The target was an antibiotic biosynthesis monooxygenase from Micromonospora: MLTLVAIVEFPTGAESDGQRYEDDVLALLGRHGGELERRLRSTAGRSEVHVIRFADRAGYESFLVDPQRAALRTALGEAAPTTRVIEVHEV

The starting binder was a nanobody, numbered sequentially along its chain: EVQLVESGGGVVQPGGSLRLSCVASRIKKPPKTFAWYRQTPGNQRDWLATITRGGFEDYADSVKGRFTVSRDNAKNTVYLQMNSLRPEDTALYYCRDANERYWGQGTLVTVSS

The site on the target combined a helical surface, running from acidic Asp23 and Asp24 past Ala27 and Leu28 to Arg31, with a neighbouring strand carrying Glu35 through Arg39. Each mutant was compared with the template, the best design up to that point. All structures and binding effects were computed, not measured, and may be mistaken.

The first mutant was K32S/T52N/N99H. Lys32 in CDR1 lay against target Asp23, near Arg39 and Arg41; Thr52 in CDR2 grazed Asp24 and Ala27; and Asn99 in CDR3 hydrogen-bonded to Arg39. When these replacements were introduced, predicted binding declined. The complex could not be modelled reliably, leaving the cause open.

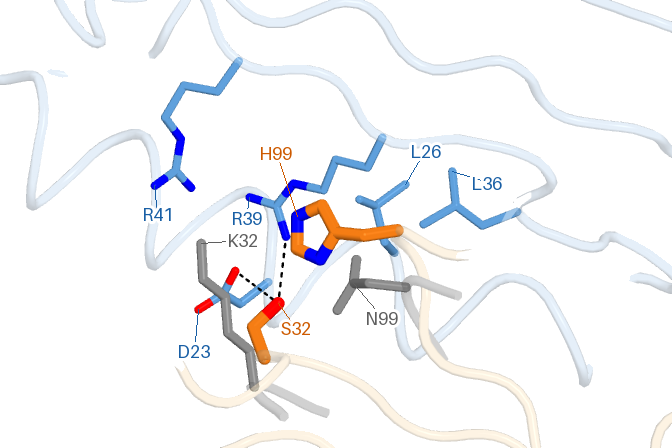
K32S and N99H near target Asp23, Arg39 and Arg41, with old side chains gray, new ones orange and target residues blue. The close-ups each come from a single predicted structure, whose polar contacts are dashed; the description keeps to bonds found in a majority of the models.

T33S removed a methyl group from a CDR1 residue resting on target Ala27. This mutant had higher predicted affinity and became the template. The serine only brushed Asp23 and Ala27, and binder Lys32 no longer sat near target Arg41. A smaller side chain may have let the loop settle more comfortably against the helix.

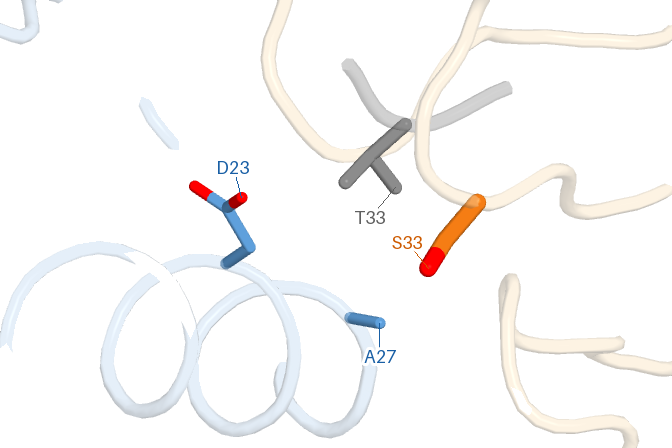
T33S beside target Asp23 and Ala27.

F56L/R101D changed CDR2 Phe56, which lay against target Leu28 and Gln68, and CDR3 Arg101, which touched Glu37 and the like-charged Arg38. The pair appeared strongly detrimental to predicted binding. Leu56 made no lasting contact, Asp101 hardly reached Glu37, and binder Arg96 lost its salt bridge to target Glu35. Either the missing ring or an acid placed near Glu37 could have been responsible.

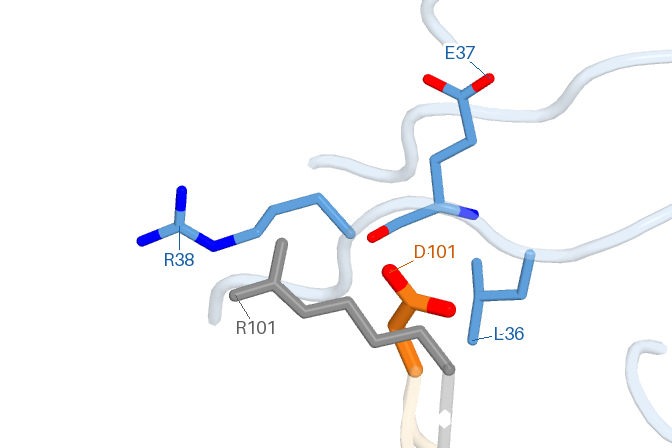
R101D with target Leu36, Glu37 and Arg38.

T50D/F56Y/R96G altered Phe56 again, along with CDR2 Thr50, which sat on target Ala27, and Arg96, which bound Glu35 and the Leu36 backbone. The modelled interaction suffered badly, and no dependable binding mode emerged. A carboxylate facing a nonpolar patch and the loss of the arginine were both plausible costs.

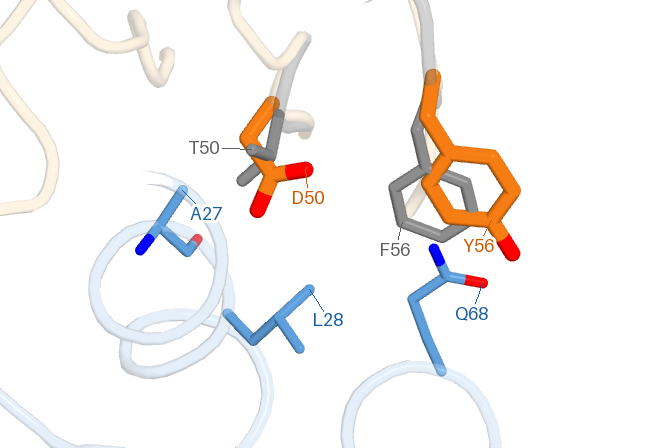
T50D and F56Y laid onto the template's pose, near target Ala27, Leu28 and Gln68.

N99T replaced an amide that hydrogen-bonded to target Arg39 and the Asp23 backbone. With it in the template, predicted binding weakened. Threonine made neither bond and merely skimmed Leu36 and Arg39, while binder Arg101 came off target Glu37. The short, branched side chain probably could not bridge helix and strand.

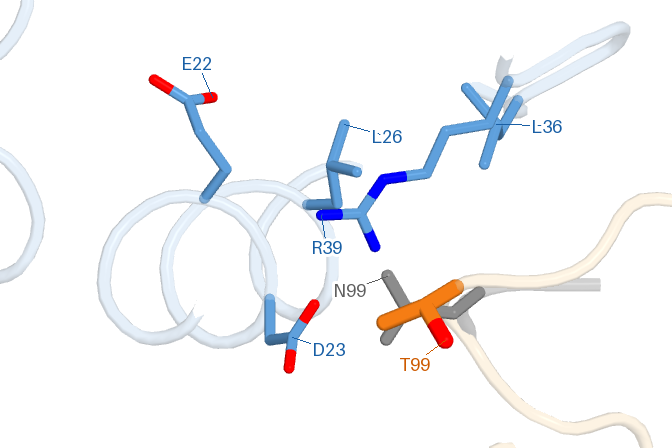
N99T among target Asp23, Leu36 and Arg39.

T50L/R101A changed the threonine over target Ala27 and the arginine beside Glu37 and Arg38. Computed affinity was higher, and both replacements were carried forward. Leu50 reached target Leu28 and Arg31, while Ala101 still touched Glu37. Binder Arg53 gained contact with target Arg20 and a salt bridge to Asp24, although the binder's Tyr59 backbone lost a hydrogen bond to Arg31. Added hydrophobic contact and relief of charge repulsion may both have helped.

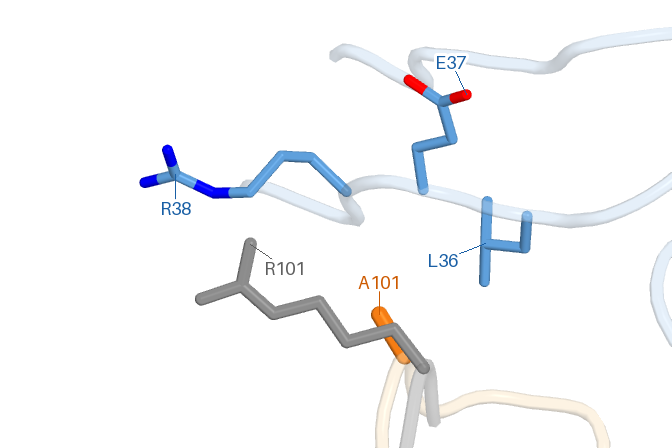
R101A with target Leu36, Glu37 and Arg38.

In T52N/F56R/N99Q, the outgoing threonine grazed target Asp24 and Ala27, the phenylalanine covered Leu28, Arg31 and Gln68, and the asparagine held Asp23. The combination looked very harmful to predicted binding. An arginine next to target Arg31 might have been repelled, but without a trustworthy pose this was conjecture.

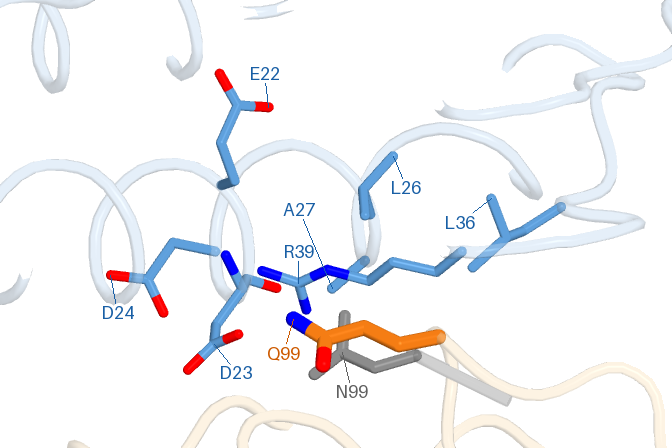
N99Q laid onto the template's pose, near target Asp23, Leu36 and Arg39.

S33T restored the original threonine where serine lightly touched target Asp23, Asp24 and Ala27. The predicted interaction suffered severely. Thr33 sat on Ala27 again, but binder Leu50 lost target Arg31, and binder Arg53 lost its packing against Arg20 and Asp24. As with the opposite replacement, the methyl group seemed unwelcome, perhaps because it propped CDR2 away from the helix.

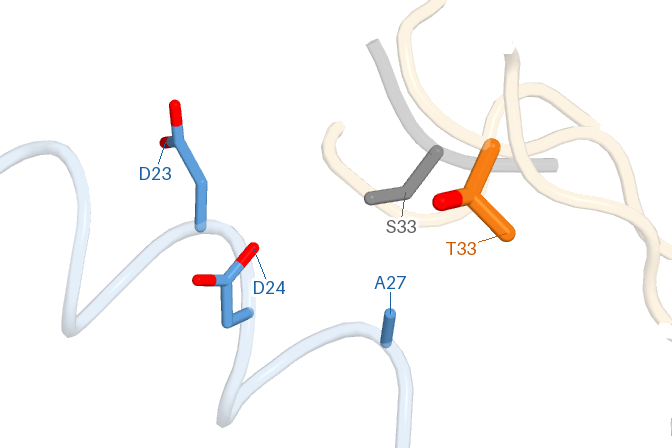
S33T beside target Asp23, Asp24 and Ala27.

R53K/A101T changed the CDR2 arginine engaging target Arg20 and Asp24, and the alanine on Glu37. When these were introduced, predicted binding held steady, and the template was retained. Lys53 formed a salt bridge with Asp23 instead, and Thr101 kept the Glu37 contact. The acidic pair apparently accepted either basic side chain.

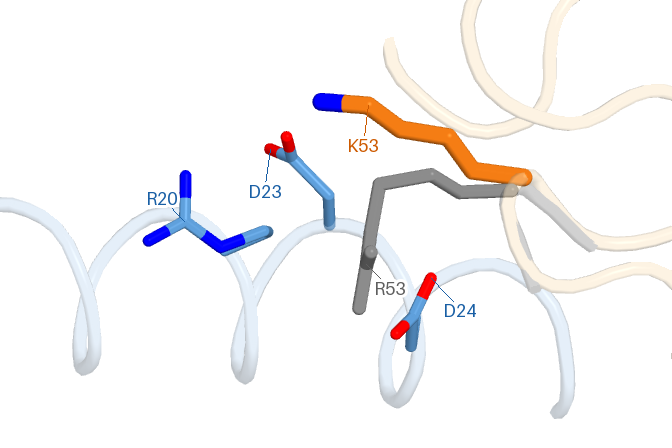
R53K near target Arg20, Asp23 and Asp24.

S33A/T52N/F56I replaced two light contacts around target Asp24 and Ala27, together with the ring on Leu28, Arg31 and Gln68. Predicted affinity was far lower. Ala33 scarcely met Ala27, neither Asn52 nor Ile56 held the target, and binder Leu50 shifted from Leu28 and Arg31 to Ala27. The combined changes seemed to loosen CDR2.

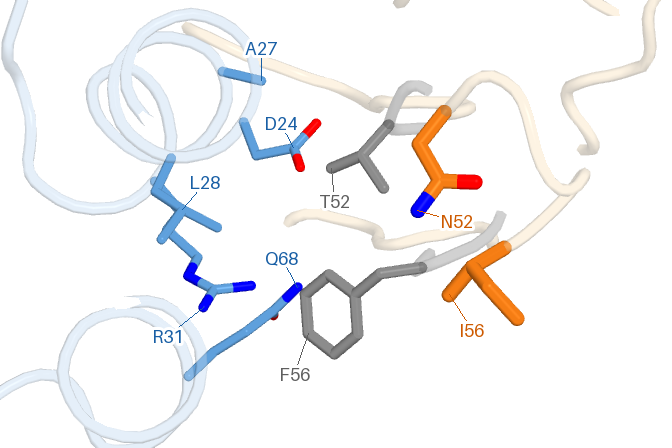
T52N and F56I near target Asp24, Leu28, Arg31 and Gln68.

S33A/F56I/A98V repeated two of those replacements and enlarged CDR3 Ala98, which rested on target Ala27. This set appeared highly detrimental in the prediction. Val98 still touched Ala27, but Ala33 and Ile56 had no stable contacts, and binder Leu50 again left target Leu28 and Arg31. Isoleucine may have been a poor substitute for a flat ring, though it was never tested alone.

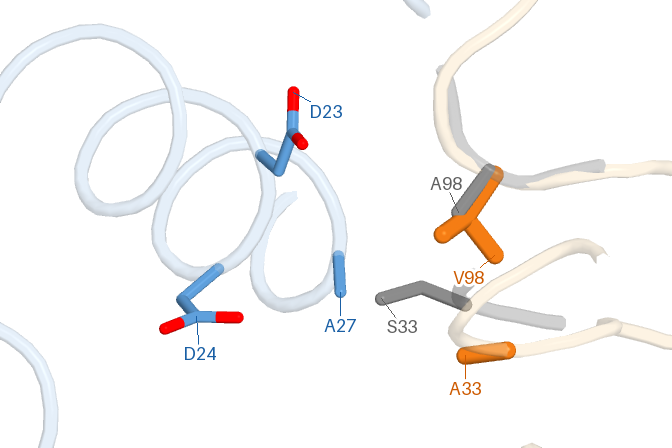
S33A and A98V near target Asp23, Asp24 and Ala27.

E100Q neutralised a CDR3 residue that only skirted target Leu36. The modelled interaction benefited, and this became the template. Gln100 was just as peripheral, but binder Thr52 now packed against target Asp24, and the binder's Gly54 backbone hydrogen-bonded to it. Removing a negative charge near an acid-rich site may have helped, but local contacts did not explain the gain.

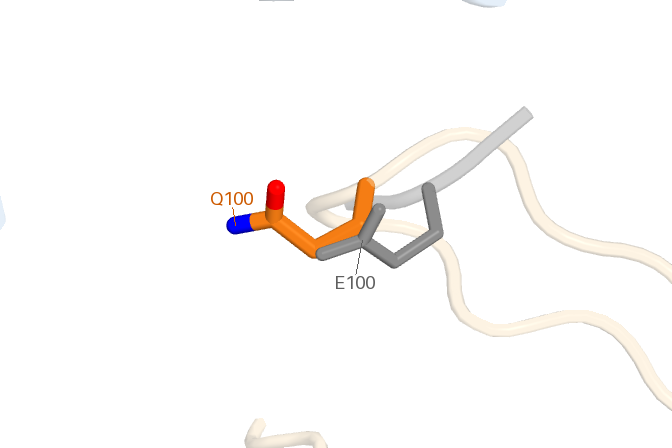
E100Q, with no target residue close enough to be drawn.

N99S shortened the asparagine that lay against target Asp23 and bonded to its backbone. Once it was introduced, predicted binding declined. Ser99 still touched Asp23 and bonded to Arg39 through its own backbone, but the bond to Asp23 was gone, as were the contacts of binder Thr52 and Gly54 with target Asp24. In this template, the amide probably helped hold the helix in place against the binder.

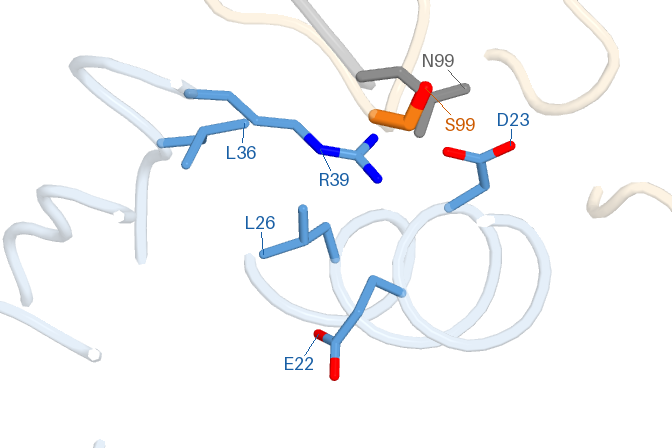
N99S among target Asp23, Leu36 and Arg39.

T52N, now on its own, replaced the threonine packed against target Asp24 and Ala27. The mutant had much lower computed affinity. Asn52 hardly touched Asp24, binder Arg53 lost its packing and backbone hydrogen bond there, and binder Leu50 lost target Arg31. The larger, more polar amide presumably fitted this spot badly, and may have contributed to the earlier declines that included it.

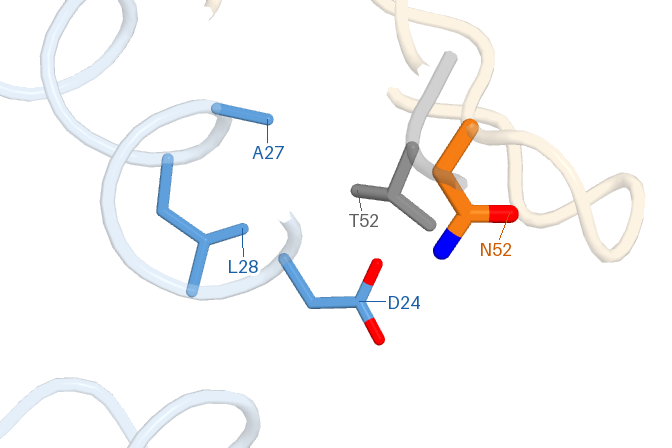
T52N beside target Asp24, Ala27 and Leu28.

F56Q/R96Y exchanged the ring on target Leu28, Arg31 and Gln68, and the arginine bound to Glu35 and the Leu36 backbone. The pair appeared detrimental to predicted binding. Gln56 hydrogen-bonded to Gln68 and Tyr96 kept a bond to Leu36, but these evidently did not make up for the lost aromatic packing and salt bridge.

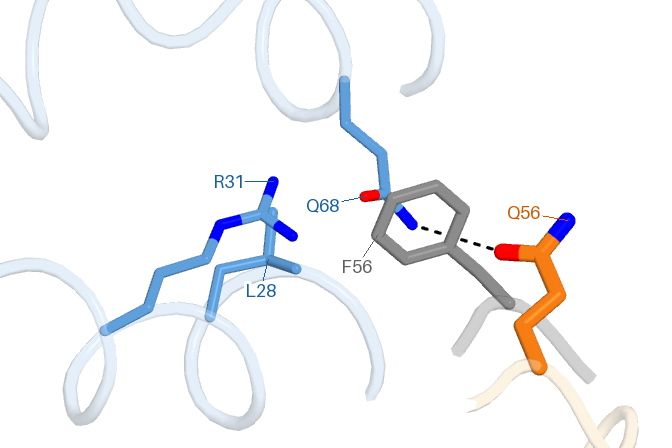
F56Q near target Leu28, Arg31 and Gln68.

P31R/G54Y/N99S changed CDR1 Pro31, which had no persistent contact, CDR2 Gly54, whose backbone bonded to target Asp24, and Asn99, which held Asp23. The predicted interaction benefited, and all three were kept. Tyr54 packed against target Asp24 and Leu72 and hydrogen-bonded to Gln68. The binder's new Arg31 made no sustained contact, Ser99 behaved as before, and binder Leu50 moved onto target Ala27. Since N99S alone had been unfavourable, the tyrosine's added surface was the likeliest explanation, although no mutant isolated it.

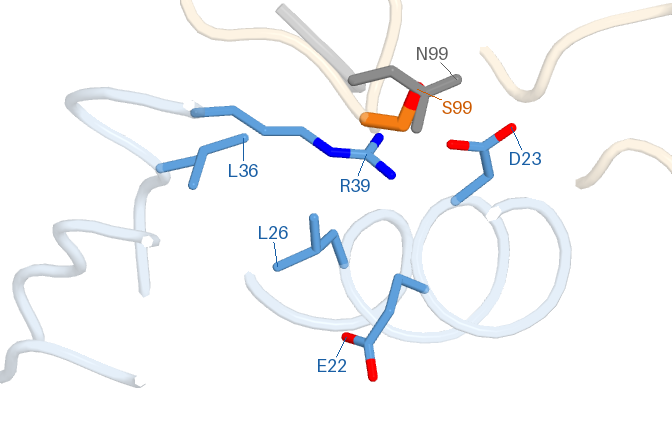
N99S among target Asp23, Leu36 and Arg39.

That mutant, carrying P31R/T33S/T50L/G54Y/N99S/E100Q/R101A, was the best overall, with a confidently modelled interface and far better predicted binding than the starting nanobody: EVQLVESGGGVVQPGGSLRLSCVASRIKKPRKSFAWYRQTPGNQRDWLALITRYGFEDYADSVKGRFTVSRDNAKNTVYLQMNSLRPEDTALYYCRDASQAYWGQGTLVTVSS

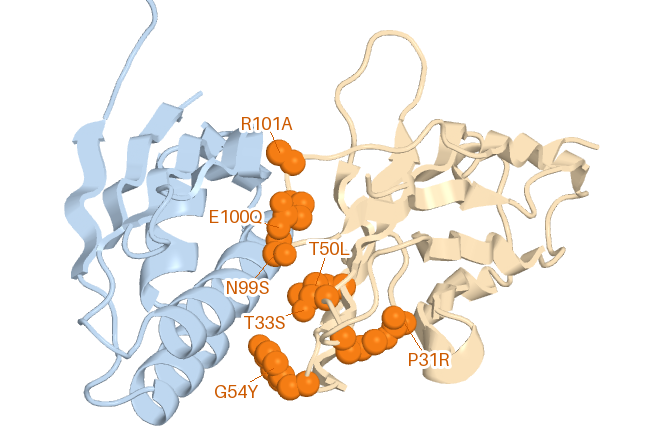
The final complex, with the target pale blue, the binder pale orange and side chains that differ from the start as orange spheres.

Taken together, the predictions favoured a binder that covered the target's helix with nonpolar and aromatic side chains: Leu50 and Ala98 over Ala27, framework Trp47 over Gly30 and Arg31, Phe56 against Arg31 and Gln68, and Tyr54 reaching Leu72. Complementary charges flanked these, with a basic residue at binder position 53 for target Asp23 or Asp24, and binder Asp58 for target Arg31. Along the target's strand, the favoured design kept Arg96 bonded to the Leu36 backbone, with neutral glutamine at binder position 100 and a small, uncharged residue at 101. Position 99 linked target Asp23 and Arg39; asparagine beat serine and threonine in single replacements, so the final serine may have been merely tolerated.

The clearest things to avoid were threonine in place of the binder's Ser33 and asparagine in place of its Thr52, each predicted to be very costly alone. Every mutant that replaced Phe56 or Arg96 also fared worse, though always alongside other changes.